# Varying a minibinder against a dihydrolipoamide acyltransferase

A phenylalanine on a helix, next to the edge of a β-strand, marks this site on the dihydrolipoamide acyltransferase from Desulfobacterales. Every structure and outcome described here is a model's prediction, not a laboratory measurement.

Target sequence: MKKIDLSGLKIGMENTLRIIVSKENSAEAVGYIGMPVLGTPHLVGVMETTCIFVHEFLPENYLTVGVANSMKHLSASPIGATIVSKSRLTAIEGRKLTYHIEVHDSVEKVAEGTHTRFIVDSRDFFENLERKKHKLGLT

Starting binder, 91 residues: SLPWALETTFRSPNPEPIDVAPVRRRIRRVRRLLARGDTRPRPSDIFLYIALRAARAQARGLGAYVEGYEVSAGKDGEDNLLRIAAVFRPR

Modelled complex:
């Protein structure tokens, strides 16, 4: 396996991402009628997106793919609330990256979790995807 | 007088200061992709693509548009900071 220059990454790197809760990312948007709060599926997506910042620090042809998510949704955030997702890179193990994430609104902790990503060569990833499309009959 | 921002802040323990010029170039590149509806960012730009696309969607939901982005570098103790904030303007 080819060695990757990971000198741009350091354990302890953090990213924060601020979003506003809206109808479009609410529980109502995924079918929970009458629940005007941030939807858990969208919250997981925000937590993962906050971790993708590492692409900024990898060599050009590399990307990361999500491998695992573990999270607790600890409190509801109503439509109109601002939430802040903060990720911290806690481990680098070869091509495997591990993060801790916390999410807060202006009142309290909203969520906490861990996330794992794997560094892949983008060319290899898309070549493998094309092979799988063929096996699936999607051409 | 812009009341809205969607923002991200990177914190790095790397001792070298973060150069903002490459970040500004990447933001311009990503904005061009988004303006023409192109869904193929470079791998190194994927976070910015997702973030800027999300900023555009949030601005629309608020009756606003993304006027631009503020990019700054700084320090907090020994850590280097890079801040990127979307600047919203009401329609």
């Amino acid at each position: 396996m080819k060695k990757i220059d990971l000198s741009g990454l350091k354990i302890g790197m953090e990213n924060t991402l601020r979003i506003i809760v809206s109808k479009e990312n609410s529980a109502e948007a995924v079918g929970y009628i009458g629940m005007p709060v941030l939807g858990t599926p969208h919250l997981v997506g925000v937590m993962e997106t906050t971790c993708i910042f590492v692409h900024e620090f990898l060599p050009e042809n590399y990307l990361t793919v999500g491998v695992a998510n573990s999270m607790k949704h600890l409190s509801a955030s109503p439509i109109g609330a601002t939430i802040v997702s903060k990720s911290r890179l806690t481990a680098i193990e070869g091509r495997k990256l591990t993060y801790h994430i916390e999410v807060h609104d202006s009142v309290e902790k909203v969520a906490e979790g861990t996330h794992t990503r794997f560094i892949v060569d983008s060319r290899d990833f898309f070549e493998n995807l094309e092979r799988k499309k063929h096996k699936l009959g999607l051409t | 007088s812009l009341p809205w921002a969607l923002e991200t802040t990177f914190r790095s323990p790397n001792p070298e200061p973060i150069d903002v010029a490459p970040v500004r170039r990447r933001i311009r590149r990503v904005r061009r992709l988004l303006a023409r509806g192109d869904t193929r960012p470079r791998p190194s730009d994927i976070f910015l693509y997702i973030a800027l696309r999300a900023a555009r969607a949030q601005a629309r939901g608020l009756g606003a548009y993304v006027e631009g982005y503020e990019v700054s570098a700084g320090k907090d103790g020994e850590d280097n900071l890079l801040r990127i904030a979307a600047v919203f303007r009401p329609r």

That phenylalanine is target F53, and binder residues F10 and F47 both rest on it. The binder's first strand pairs with the target's through backbone hydrogen bonds to E14, T16 and R18, while its second helix lies across target T49, I52, H55 and E56. All mutations are in the binder, and each mutant is made from, and compared with, the best design so far.

1. R42P/E78G changes two loop residues: R42 forms a salt bridge with target E60, and E78 has no lasting contact with the target. The pair is predicted to be tolerated, without a gain, so the starting design stays. The salt bridge disappears, while binder N14 gains a hydrogen bond to the backbone of target G8 and binder P43 meets target S122. Either the bridge matters little or these contacts offset its loss.

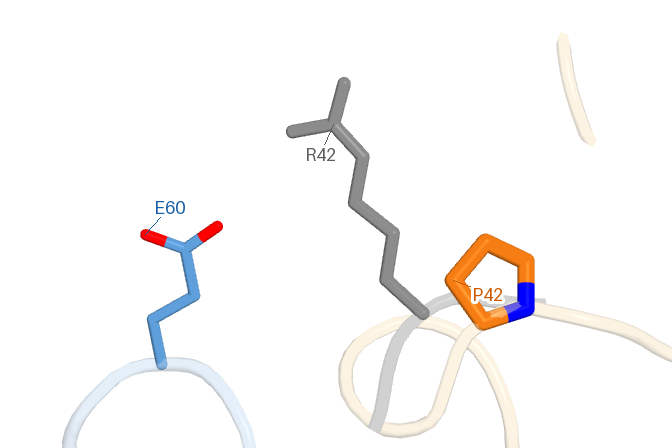
R42P beside target E60, with the old side chain in gray, the new one in orange and the target's residues in blue. Dashes in these pictures mark polar contacts in a single prediction; the description keeps to bonds found in a majority of the models.

2. F10I replaces a first-strand ring that lies against target N15, F53, E56 and F57. Predicted affinity increases greatly, and the mutation is carried forward. I10 keeps all of those partners except E56, which binder F47 now reaches. Binder N14 also bonds to the backbone of target G8, and binder Q58 meets target I19. A smaller, β-branched side chain suits a strand and may let the surrounding surfaces settle together more closely.

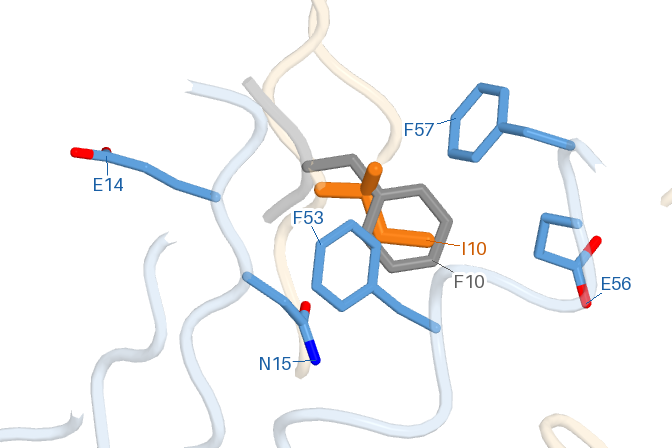
F10I among target E14, N15, F53, E56 and F57.

3. F88M alters a third-strand residue that makes no persistent contact with the target. It is predicted to strengthen binding and is kept. M88 only grazes target I20, while binder Q58 trades its packing against target I19 and I20 for a hydrogen bond to target N25. The benefit may be indirect, with flexible methionine letting the second helix adjust.

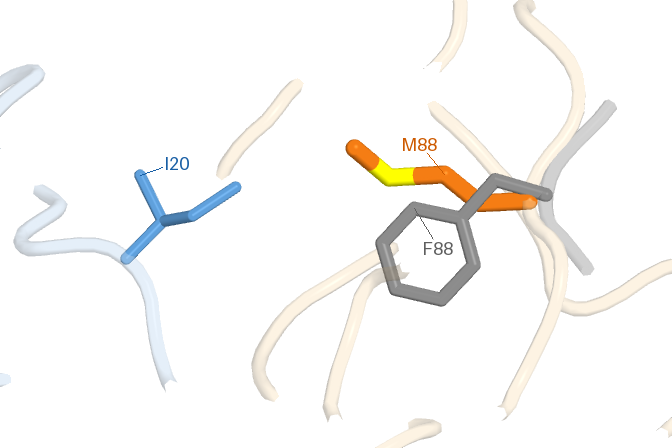
F88M near target I20.

4. G74S adds a small hydroxyl side chain in the second strand, where the glycine does not engage the target. Predicted affinity is essentially unchanged, and G74 remains. The serine finds no partner on the target either, as might be expected away from the interface.

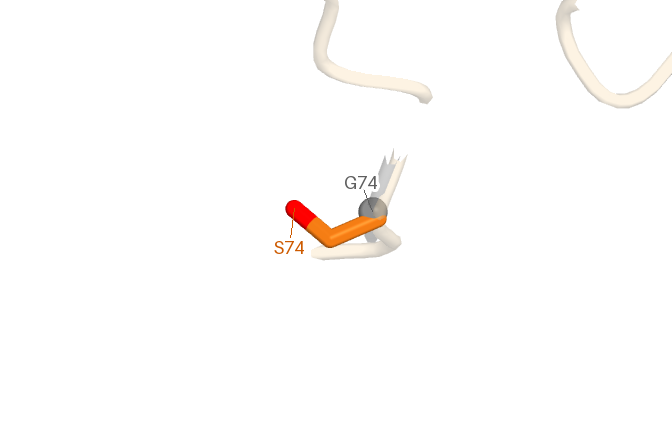
G74S, with no target residue close enough to be drawn.

5. T9Q changes a first-strand residue whose backbone hydrogen-bonds with that of target T16. The mutation is predicted to be neutral and is not adopted. Q9 preserves the pairing, probably because a bond between main-chain atoms does not need threonine's side chain.

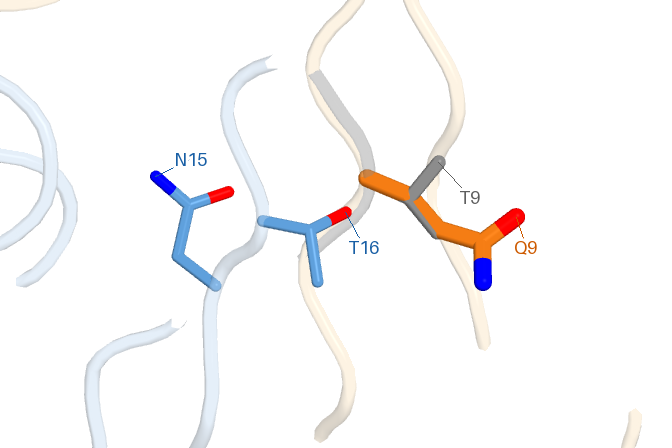
T9Q alongside target N15 and T16.

6. L48V shortens a second-helix residue that only brushes target E56. The result is a predicted loss, so leucine stays. V48 still brushes E56, but binder S12 shifts from target F57 to M13, and binder N14 loses a hydrogen bond to target K10. Valine is less favorable in helices than leucine and may disturb the binder's own packing, with effects that spread along the interface.

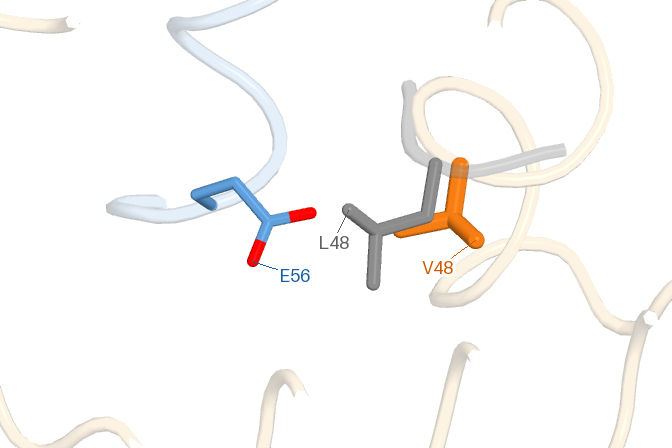
L48V next to target E56.

7. A51I enlarges a second-helix alanine that has no stable contact with the target. This is expected to enhance affinity, and it joins the design. I51 lightly touches target L17 and T49; binder I50 gives up T49, and binder Q58 regains target I19. The added hydrophobic bulk plausibly fills spare room between the target's strand and helix.

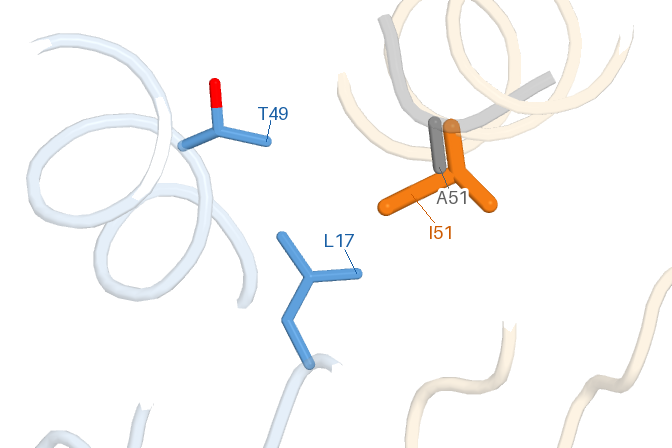
A51I with target L17 and T49.

8. T9L/G61L places leucine at T9, which pairs with the backbone of target T16, and at G61, a second-helix residue that skims target S22 and E24. Predicted affinity decreases, and neither mutation is kept. L9 holds the strand pairing and L61 presses on E24, but binder Q58 loses target I19 and N25, and binder N14 loses its bond to target K10. Crowding at position 61 is a reasonable suspect, although neither leucine is tested alone.

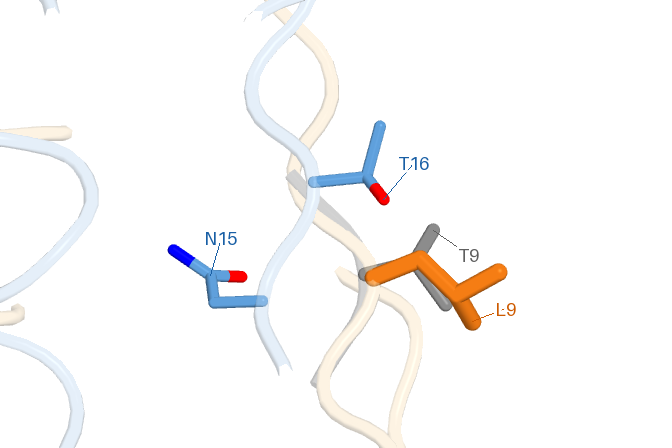
T9L alongside target N15 and T16.

9. I46Q puts a polar side chain where a second-helix isoleucine sits against target H55 and L63. It is predicted to be tolerated but brings no advantage, so I46 stays. Q46 keeps both partners, and binder P43 also reaches L63. Glutamine's methylene groups may supply enough of the packing that isoleucine provides.

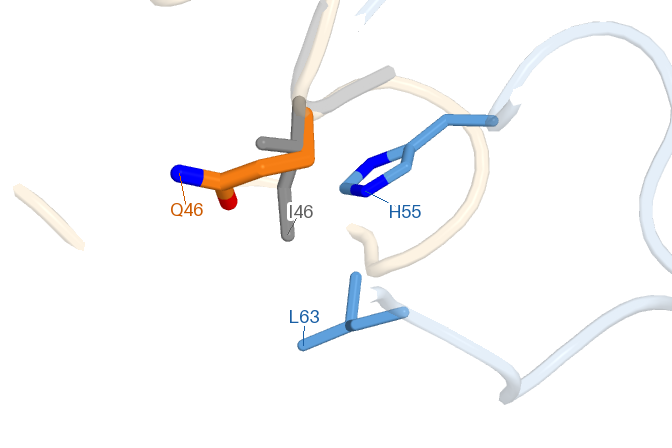
I46Q against target H55 and L63.

10. L6W enlarges a first-strand leucine that nestles against target L17 and I19. The mutation is predicted to weaken binding and is dropped. W6 touches the same residues, yet binder L2 leaves target I20, and binder Q58 packs against I20 while losing its bond to target N25. The indole may be too bulky here, displacing its neighbors even as it keeps its own contacts.

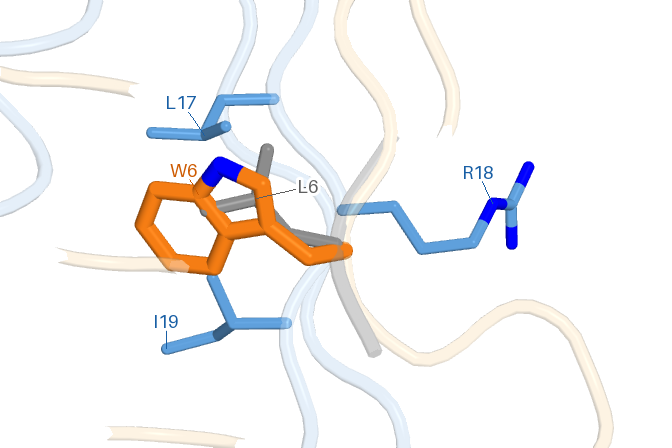
L6W with target L17, R18 and I19.

11. P13V/S44N changes a loop proline resting on target K10 and M13, and a second-helix serine in slight contact with target E56 and E60. Predicted affinity holds level, leaving the best design so far as it is. V13 keeps the proline's partners, and N44 grazes only E56. Binder I50 regains target T49 while binder L2 loses target I20. Valine seems to offer much the same compact, nonpolar surface as proline.

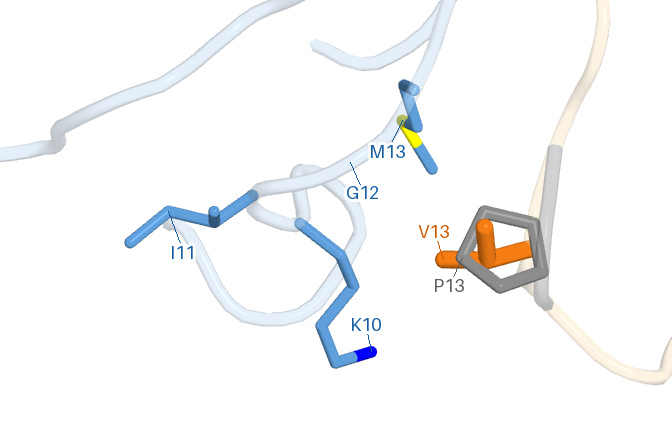
P13V beside target K10, I11, G12 and M13.

12. W4D/T8Y replaces a loop tryptophan lying on target R18 and a first-strand threonine that hydrogen-bonds to target N15 and the backbone of T16. The pair is predicted to be severely damaging and is discarded. D4 makes only faint contact with target R18 and I20, and Y8 leans on target N15 and L17 without threonine's hydrogen bonds. Among other shifts, binder L6 loses target I19 and binder I46 loses target L63. Swapping a small, bonded hydroxyl for a large ring is the likelier cause, though the aspartate may contribute.

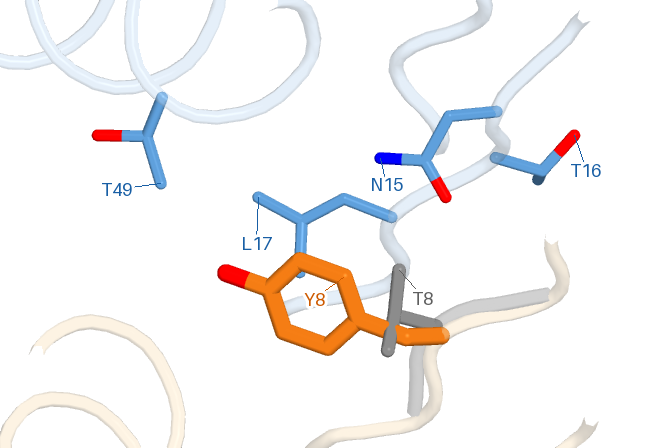
T8Y among target N15, T16, L17 and T49.

13. S44A removes the hydroxyl from the serine at the fringe of target E56 and E60. Neither a gain nor a loss is predicted, and S44 is retained. A44 keeps a light touch on E56 alone. Together with the mutant carrying S44N, this suggests that the hydroxyl adds little.

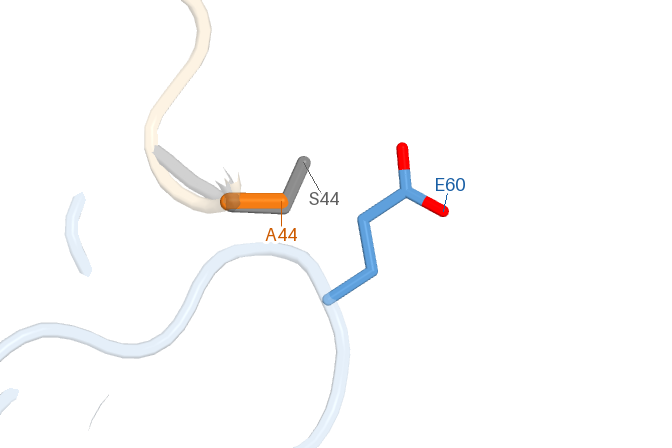
S44A near target E60.

14. W4Q changes only the tryptophan that covers target R18. Predicted binding stays about the same, so the mutation is not carried forward. Q4 hydrogen-bonds to R18, while binder Q58 takes over from binder L2 at target I20 and loses its bond to target N25. The aromatic ring appears dispensable, at least when a polar contact replaces it.

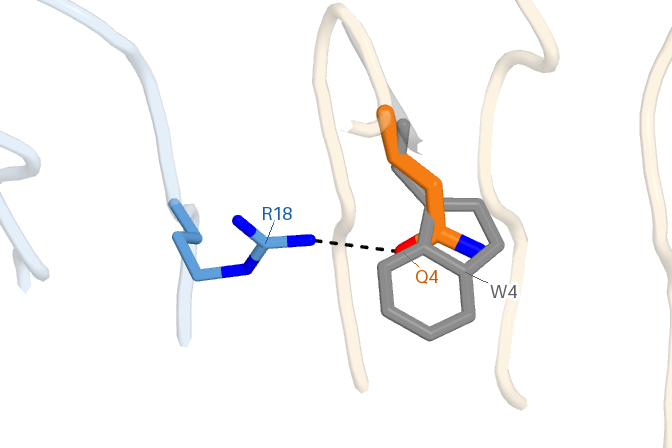
W4Q beside target R18.

15. F47D/G61S alters two second-helix residues: F47 spans target I52, F53 and E56, and G61 lies just within reach of target S22 and E24. A large predicted loss follows, and both mutations are left behind. D47 loses all of the ring's partners and meets target V54, as do binder I10 and L48, while binder I46 leaves target H55 and L63. S61 hydrogen-bonds to S22 and contacts E24. Burying a carboxylate on a hydrophobic patch beside a glutamate is probably costly, but the serine's share cannot be separated.

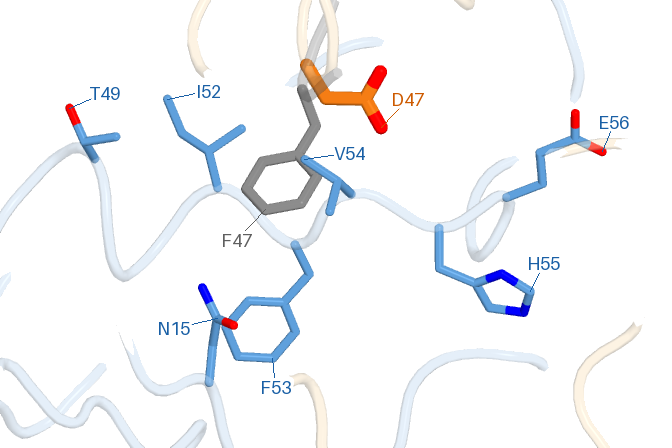
F47D with target N15, T49, I52, F53, V54, H55 and E56.

16. W4V/I18F shrinks the tryptophan on target R18 and enlarges a loop isoleucine that has no regular target contact. The combination is predicted to be advantageous, and both mutations are kept. V4 leaves R18 and lightly touches target I20, which binder L2 releases, while F18 settles against target F57. The new aromatic contact is an appealing explanation, though no mutant isolates it.

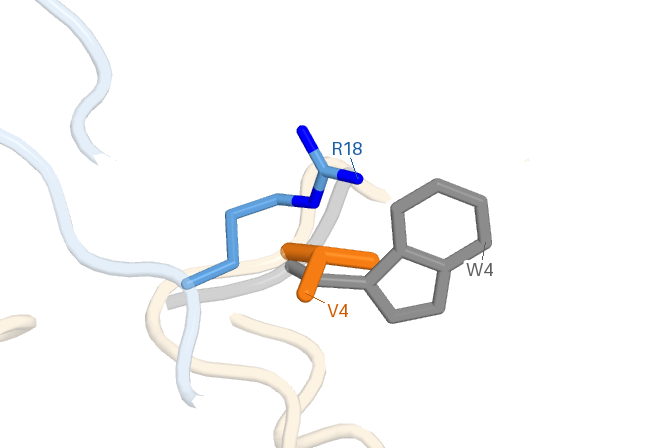
W4V near target R18.

The best design overall carries W4V/F10I/I18F/A51I/F88M. Its interface is modelled with confidence, and it shows a large predicted gain over the start.

Final sequence: SLPVALETTIRSPNPEPFDVAPVRRRIRRVRRLLARGDTRPRPSDIFLYIILRAARAQARGLGAYVEGYEVSAGKDGEDNLLRIAAVMRPR

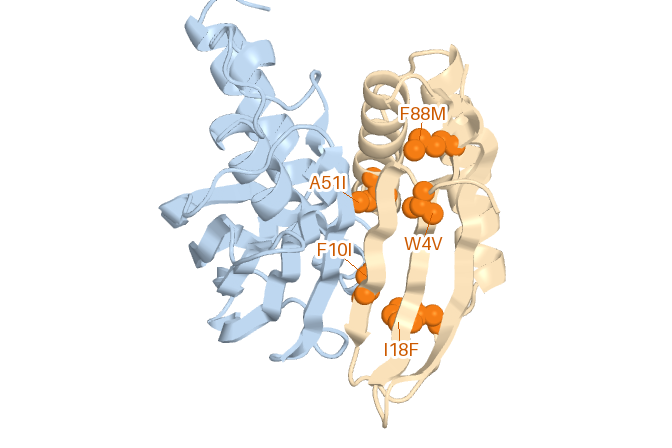
The whole final complex, with the target in pale blue, the binder in pale orange and the side chains that differ from the start as orange spheres.

Against this target, the predictions favor a binder strand whose positions 7, 9 and 11 pair with the backbone of target R18, T16 and E14. In the final model, binder E7 and R11 add salt bridges to target R18 and E14, and binder T8 hydrogen-bonds to target N15 and T16. Medium-sized aliphatic side chains are preferred to the rings tried on this strand: leucine at 6 for target L17 and I19, and especially isoleucine at 10 for target F53 and F57.

On the binder's second helix, the predictions favor keeping F47 over target I52 and F53, with leucine at 48 and isoleucine at 51. Elsewhere in the binder they favor methionine at 88, and phenylalanine at 18 together with valine at 4. Binder positions 13, 42, 44 and 46 accept the substitutions tried. The changes to avoid are tryptophan at 6 and valine at 48 and, on the less certain evidence of paired mutations, a large ring at 8, a negative charge at 47 and replacement of the glycine at 61.